Side-chain preferences of a nanobody against a bacterial pleckstrin homology domain

The starting design was a 121-residue nanobody, modelled against the strands and adjoining loops of a bacterial pleckstrin homology domain-containing protein from Planococcaceae. All structures and outcomes here are computed predictions, plausible but untested by experiment.

Target sequence: MAHKIAYYQVERQIDFHFVQKREESTEYLHATPEGISCKRRRYSWEQLHDISYKPFSSGEGLLYLHTFQGMFSYRVKDNPQHFVNYVKEQVERN

Starting nanobody: EVQLVESGGGLVQPGRSLTLSCAASGFLVYITSATWYRQAPGKQRELVAFISFSQIKYADSVKGRFTISRDNAKNSIYLQMNSLRPEDTALYYCAADIELALPEGELKYYWGQGTQVTVSS

Predicted structure:
Amino acid sequence: MAHKIAYYQVERQIDFHFVQKREESTEYLHATPEGISCKRRRYSWEQLHDISYKPFSSGEGLLYLHTFQGMFSYRVKDNPQHFVNYVKEQVERN
Amino acid sequence: EVQLVESGGGLVQPGRSLTLSCAASGFLVYITSATWYRQAPGKQRELVAFISFSQIKYADSVKGRFTISRDNAKNSIYLQMNSLRPEDTALYYCAADIELALPEGELKYYWGQGTQVTVSS
Repeated sequence: MAHKIAYYQVERQIDFHFVQKREESTEYLHATPEGISCKRRRYSWEQLHDISYKPFSSGEGLLYLHTFQGMFSYRVKDNPQHFVNYVKEQVERN
Repeated sequence: EVQLVESGGGLVQPGRSLTLSCAASGFLVYITSATWYRQAPGKQRELVAFISFSQIKYADSVKGRFTISRDNAKNSIYLQMNSLRPEDTALYYCAADIELALPEGELKYYWGQGTQVTVSS
């Protein structure tokens, strides 16, 4: 069963007048049988050694994927504890 | 601290090529978008090229001659400048959105100091 968590992604865009602005969108991290994936990156279970979450007072927070290549952060919209627990179980089994 | 550092500038003859690079230094940072600008003495700054994950855009004056690219593994942005002309002479610098992993995971905007390109005989 796949699990997912929403995160904010900000990217600068340029229009036809060469005016730049930052735009925010909602994207998703998916926990799949193969690992964690999103639109921009994939993390195999072999690459992942931990996951952690640091909440803000707002209810949002930072989710950290700890990989052997480095740590990757995602600003999540909601408490991701269910996702964190699931991922920790998958990392432990692999 | 996080820094953007340009390199690759120099003196070249008209018609020759140069490759500029813009690299982000720092722990667990990566460039999400970048813009190359140039400014010649006495002139206004102008956009040369822009790159993000979804877009690439060029100023009309450089289309077909310049190519912007990225190497995410090296956390670097490149500007390949072909068929250089004397009017391309300028200080070239990059500006980039850099995502910081800790503590906020925030996107911050950085400017480099620039690298000089001079095209003359």

Numbering is sequential along each chain and follows no antibody scheme. The binder's CDR2 lay along target E11 to I14, while CDR1 reached target R41, G70 and M71. Binder T35 and the framework residue Y37 hydrogen-bonded to target Q20, and framework L47 rested against target F18. In CDR3, D97 paired with target R12 and R22, and L107 and Y109 leaned on target V10 and R12, respectively. Each trial was compared with the baseline, meaning the best design up to that point.

1. Y58->W + D97->H + A101->N sent predicted affinity sharply down. Binder D97 had formed salt bridges with target R12 and R22, whereas binder Y58 only grazed target F18, and binder A101 target Y64, M71 and S73. The variant could not be placed reliably. Loss of the carboxylate was the obvious suspect, although the three substitutions could not be separated here.

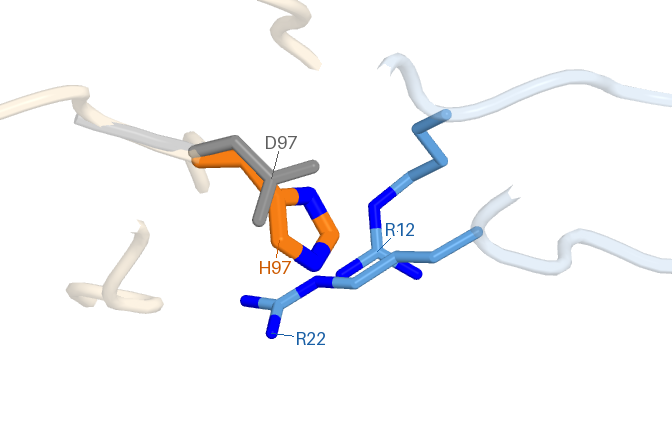
D97->H overlaid on the earlier pose, with the old side chain gray, the new one orange, and target R12 and R22 blue. In every panel, a dashed line is a polar contact in that particular model; the text follows the consensus of the predictions, so the two can differ.

2. L28->G + S33->D + L102->Y was predicted to enhance affinity over the baseline. Where serine had hardly reached target R12, binder D33 lay against it and hydrogen-bonded to its backbone. In CDR3, Y102 settled onto target M71, while G28 in CDR1 gave up the leucine's packing against target G70 and M71. No single substitution could take the credit, and all three were carried forward.

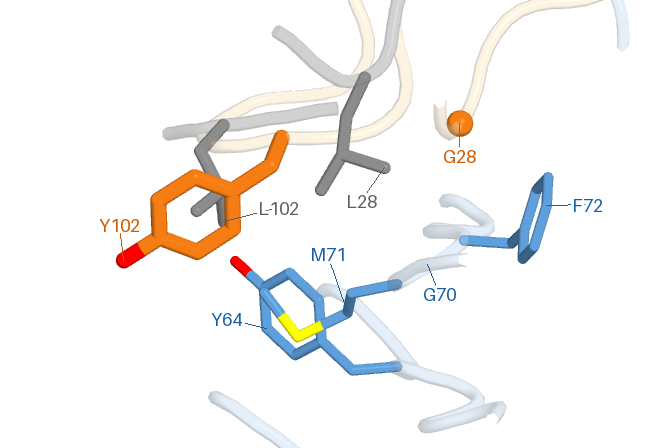
L28->G and L102->Y beside target Y64, G70, M71 and F72.

3. Introducing D33->I brought a large decline in predicted binding, and left no dependable pose. An isoleucine side chain cannot accept the hydrogen bond that the aspartate took from the backbone of target R12, and its branched hydrocarbon probably suited this polar spot poorly.

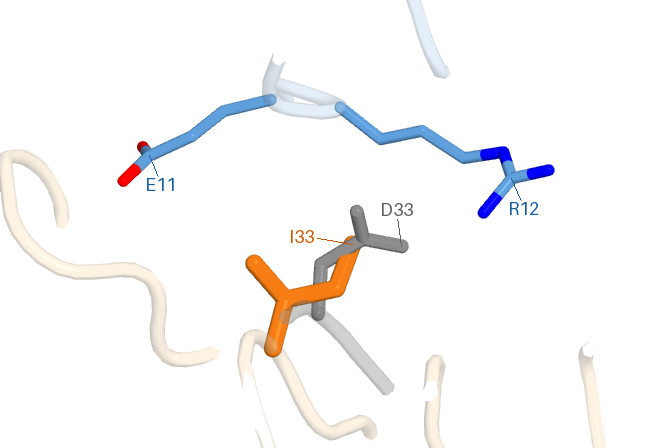
D33->I with target E11 and R12.

4. As for P103->T, the nanobody was expected to bind about as well as before. The backbone hydrogen bond from this CDR3 position moved from target Y64 to S73. Binder Y102 gained a main-chain bond with target M71, while binder L107 lost contact with target R22. The loop seemed to exchange contacts of similar worth, and the baseline kept proline.

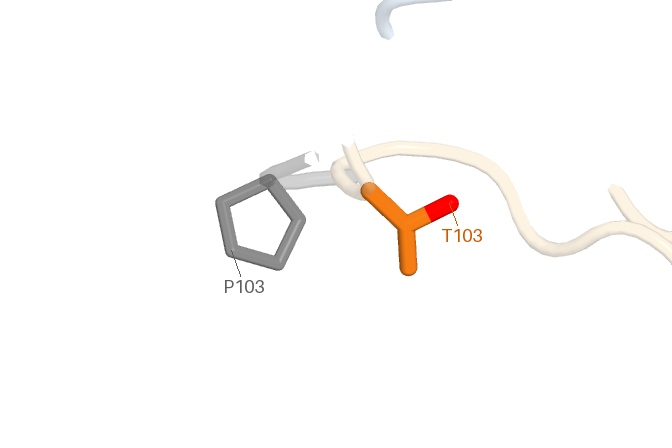
P103->T, with the old binder overlaid on the new pose and no target residue near enough to draw.

5. The D33->Q variant bound far less strongly than the baseline in the prediction, with no trustworthy placement. Glutamine can hydrogen-bond, but it is neutral and longer than aspartate. Taken with the isoleucine result, this suggested that the site beside target R12 needed a short side chain, a negative charge, or both.

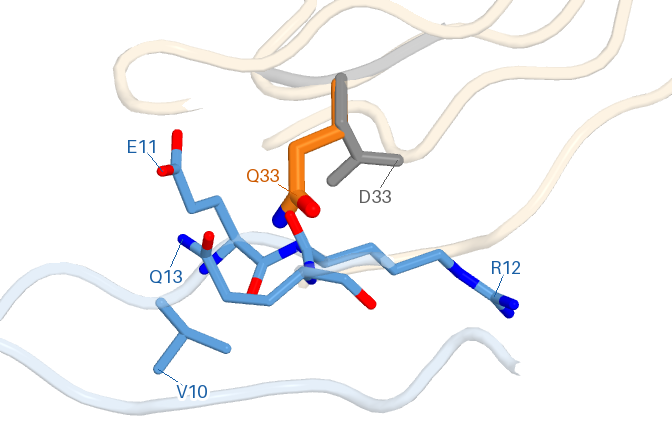
D33->Q overlaid on the earlier pose, beside target V10, E11, R12 and Q13.

6. With D97->Y, computed affinity dropped steeply. The binder's aspartate had paired with target R12 and R22, and tyrosine put a bulky, neutral ring in its place. No reliable pose emerged, so lost charge and crowding both remained possible explanations.

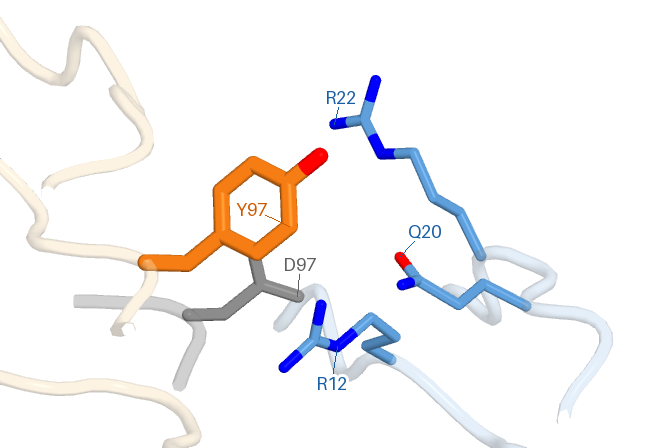
D97->Y with target R12, Q20 and R22.

7. F27->Y + D33->E + T35->H was predicted to reduce affinity greatly relative to the baseline. Of these CDR1 residues, F27 had merely brushed target Q69, but D33 had bonded to the backbone of target R12, and T35 to target Q20. Larger side chains may have spoiled either hydrogen bond, although the variant's pose was uncertain and the blame could not be divided.

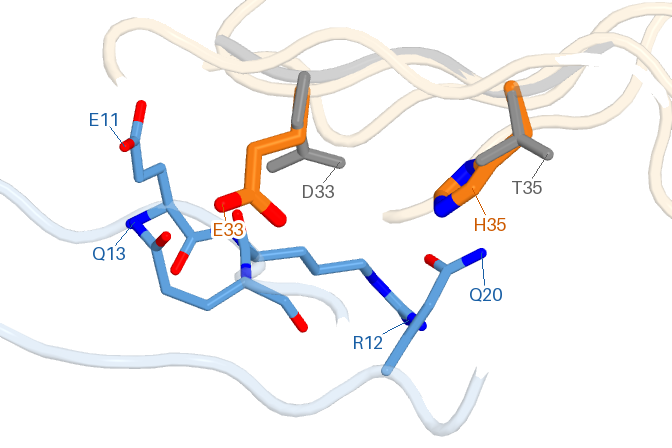
D33->E and T35->H overlaid on the earlier pose, near target E11, R12, Q13 and Q20.

8. Putting in D97->L gave a severe decline in modelled binding, again without a credible pose. Leucine is much closer to aspartate in shape than tyrosine is, yet it offers target R12 and R22 no countercharge. That pointed to the missing salt bridges, more than bulk, as the shared problem.

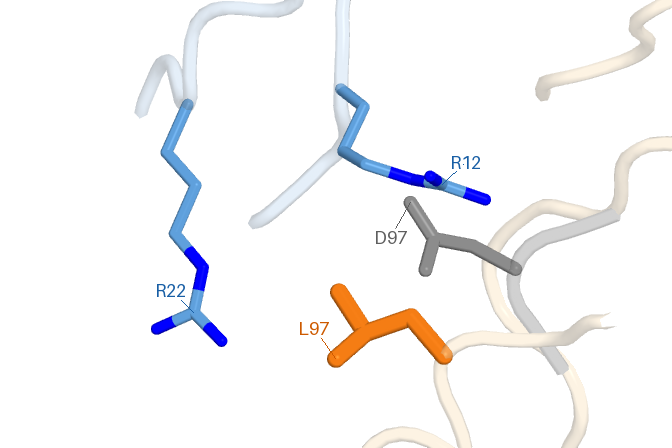
D97->L beside target R12 and R22.

9. With S52->T, the nanobody ended up binding better in the prediction. This CDR2 position traded a hydrogen bond to target E11 for packing against the same residue. Binder Q55 shifted its packing from target Q13 to I14, and binder Y30 from target R40 to F72. The added methyl may have improved the fit along the strand, and T52 joined the baseline.

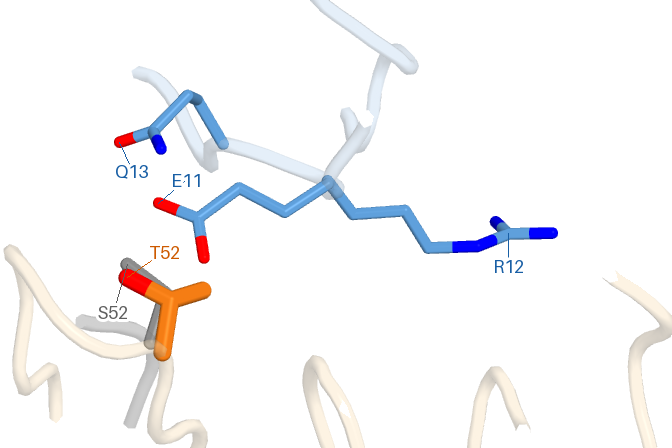
S52->T alongside target E11, R12 and Q13.

10. The T52->I variant was computed to bind far more weakly than the baseline, and its position on the target was unresolved. Threonine had fitted against target E11. Isoleucine is larger and lacks the hydroxyl shared by serine and threonine, so the site probably had little room, a need for some polarity, or both.

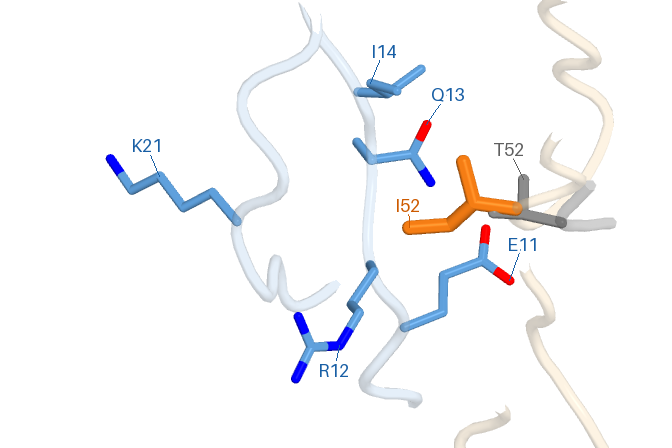
T52->I overlaid on the earlier pose, with target E11 through I14 and K21.

11. K57->I moved predicted affinity down. At this CDR2 position, isoleucine lay against target I14 and F18 just as lysine had, so the local contacts did not explain the loss. Packing shifted around binder Y30 and Q55, but without a clear link to the outcome. Hydrophobic neighbours were evidently not enough to favor a more hydrophobic side chain.

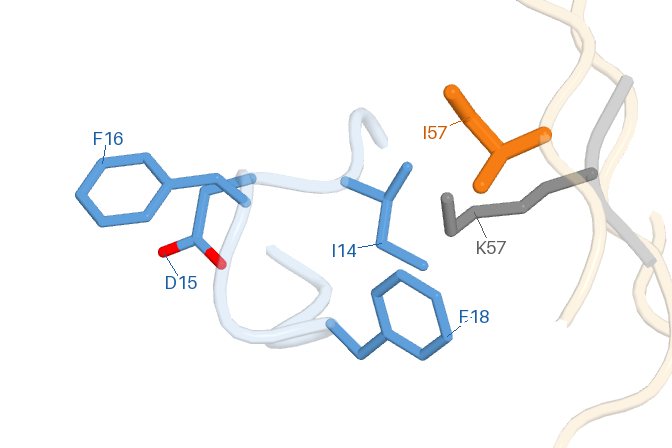
K57->I near target I14, D15, F16 and F18.

12. Y30->D, set against the baseline, was predicted to raise affinity. The CDR1 tyrosine had hydrogen-bonded to target Q9 and leaned on target R41 and F72. Aspartate kept the F72 contact and formed salt bridges with target R40 and R41, probably a better match for this basic loop. The backbone of binder V29 also bonded to target R41, and binder F53 gained packing against target Q9 and E11. D30 was carried forward.

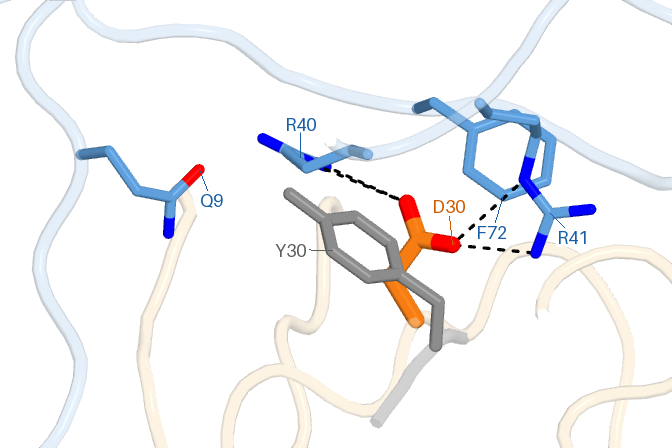
Y30->D among target Q9, R40, R41 and F72.

13. Introducing F50->V produced a large fall in expected binding and no convincing pose. This CDR2 ring had spanned target R12, Q13, I14 and Q20. Valine is also hydrophobic, but was presumably too short to cover that surface.

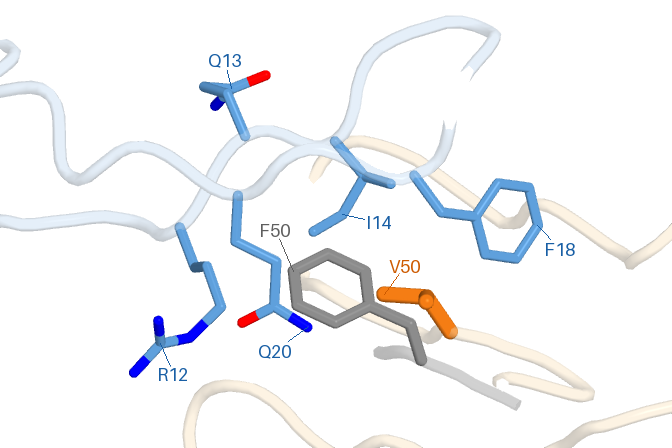
F50->V with target R12, Q13, I14, F18 and Q20.

14. As for D30->F, the modelled nanobody ended up binding worse. Phenylalanine still lay against target R40 and R41 but could not form salt bridges. Backbone hydrogen bonds from binder G28 to target Q69 and from binder V29 to target R41 also disappeared. With both aromatics ranking below aspartate, charge pairing seemed more valuable here than ring packing.

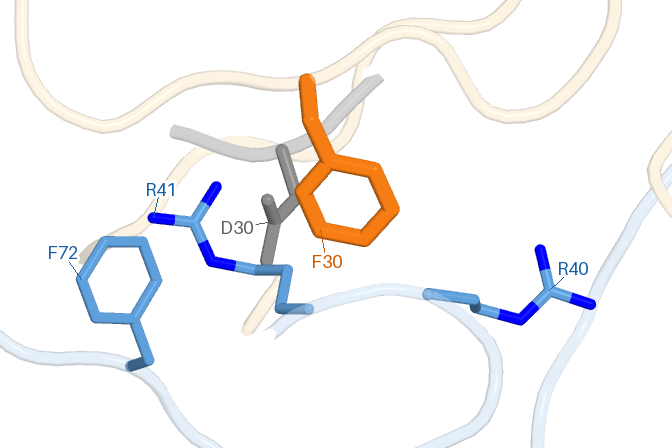
D30->F beside target R40, R41 and F72.

15. The A101->P variant was predicted to bind about as strongly as the baseline. By now the CDR3 alanine nestled against target Y64, M71, F72 and S73, whereas proline only skimmed that patch. Binder D30 gained packing against target R40. Either this compensated or the alanine's contacts mattered little, and the baseline was unchanged.

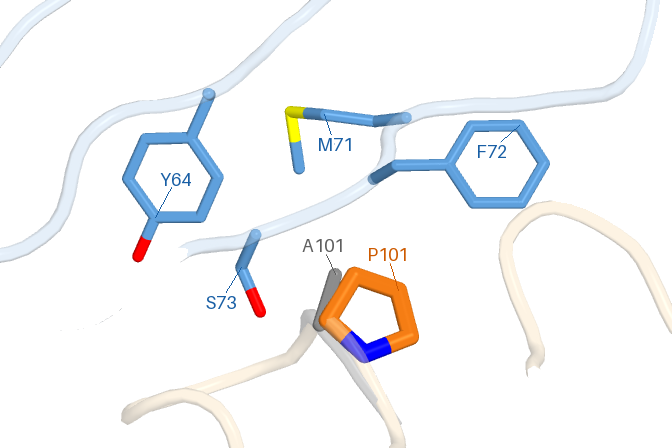
A101->P with target Y64, M71, F72 and S73.

16. For T32->S + F50->N + Q55->A, computed affinity was far down, and the complex could not be modelled with confidence. Binder T32 had made only glancing contact with target Q9 to E11. Binder F50 had covered target R12 to I14 and Q20, and binder Q55 had touched target I14 and bonded to its backbone. Losing the ring was a plausible cause, given the valine result, but was not isolated here.

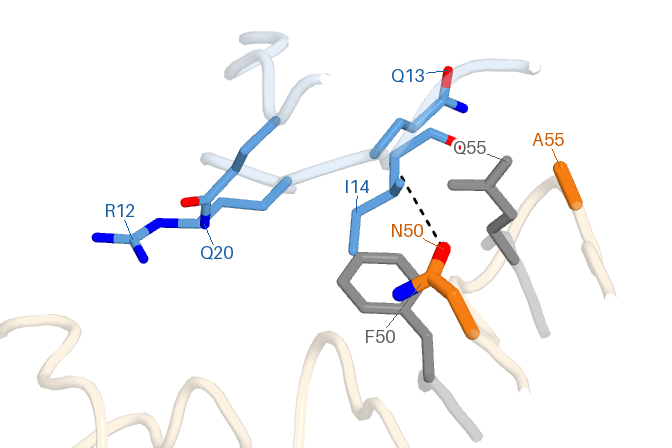
F50->N and Q55->A beside target R12, Q13, I14 and Q20.

17. Y109->F was expected to preserve roughly the baseline's affinity. Either ring rested on target R12, suggesting that the hydroxyl at this CDR3 position was dispensable. Binder D33, T35 and A95 gained polar interactions with target R12, while binder T35 and F50 let go of target Q20 and binder L107 lost a backbone bond to target R22. The baseline retained tyrosine.

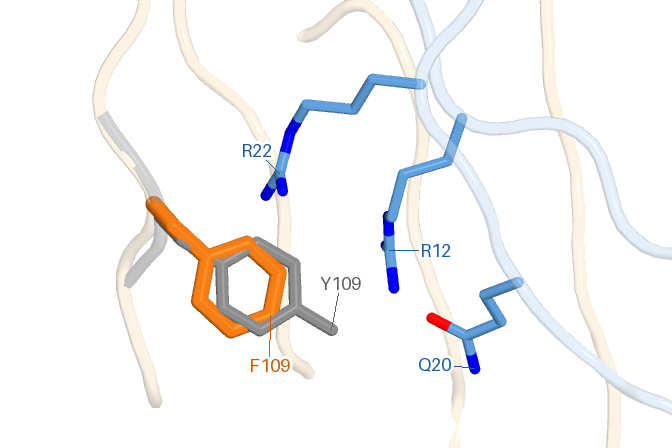
Y109->F with target R12, Q20 and R22.

18. Introducing D97->E led to a steep decline in predicted binding. Glutamate kept the salt bridge to target R22 but lost the one to target R12. Binder D33 switched from that arginine's backbone to a salt bridge with it, and binder T35 and Y37 lost their hydrogen bonds to target Q20. A new salt bridge from binder E99 to target R40 did not make up the difference. One extra methylene apparently disturbed the polar network, even with the charge intact.

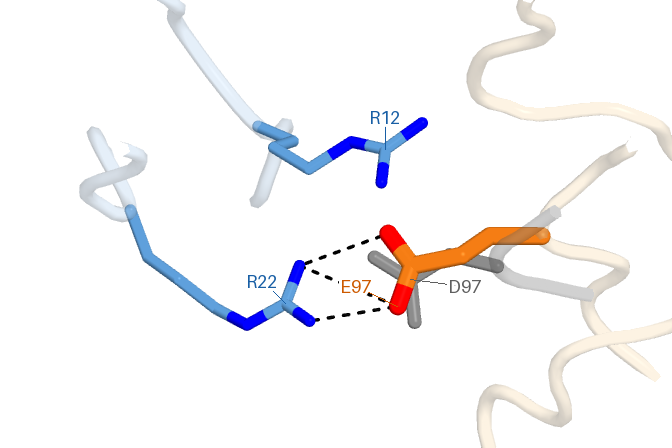
D97->E beside target R12 and R22.

The best design overall was the variant from trial 12, carrying L28->G + Y30->D + S33->D + S52->T + L102->Y. It ranked far above the start in predicted binding, and its interface was modelled with moderate confidence.

Final nanobody: EVQLVESGGGLVQPGRSLTLSCAASGFGVDITDATWYRQAPGKQRELVAFITFSQIKYADSVKGRFTISRDNAKNSIYLQMNSLRPEDTALYYCAADIELAYPEGELKYYWGQGTQVTVSS

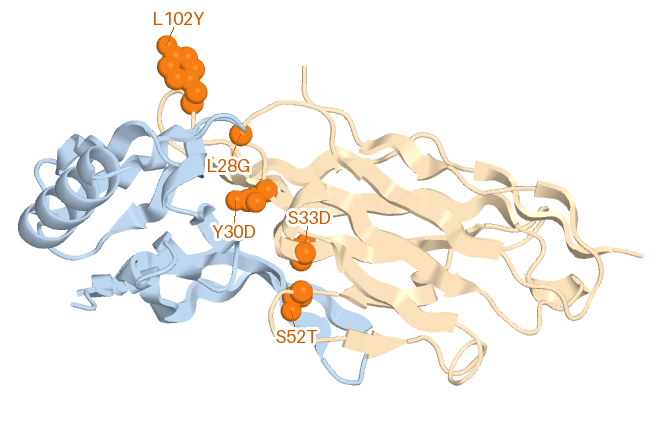
The whole final complex, with the target pale blue, the binder pale orange, and side chains that differ from the start as orange spheres.

The predictions favored short acidic side chains facing the target's arginines: binder D97 at target R12 and R22, binder D33 at target R12 and its backbone, and binder D30 at target R40 and R41. Along the target strand, they preferred a broad ring at binder position 50, the small threonine at 52, and lysine over isoleucine at 57. The best design also kept binder T35 and Y37 bonded to target Q20, though neither was tested alone, and nor were binder G28 and Y102. Binder positions 101, 103 and 109 each tolerated the one substitution tried there in isolation. The changes to avoid, by these predictions, were replacing the aspartates with neutral residues, lengthening D97 even to glutamate, shrinking F50, and putting a larger hydrophobe at position 52.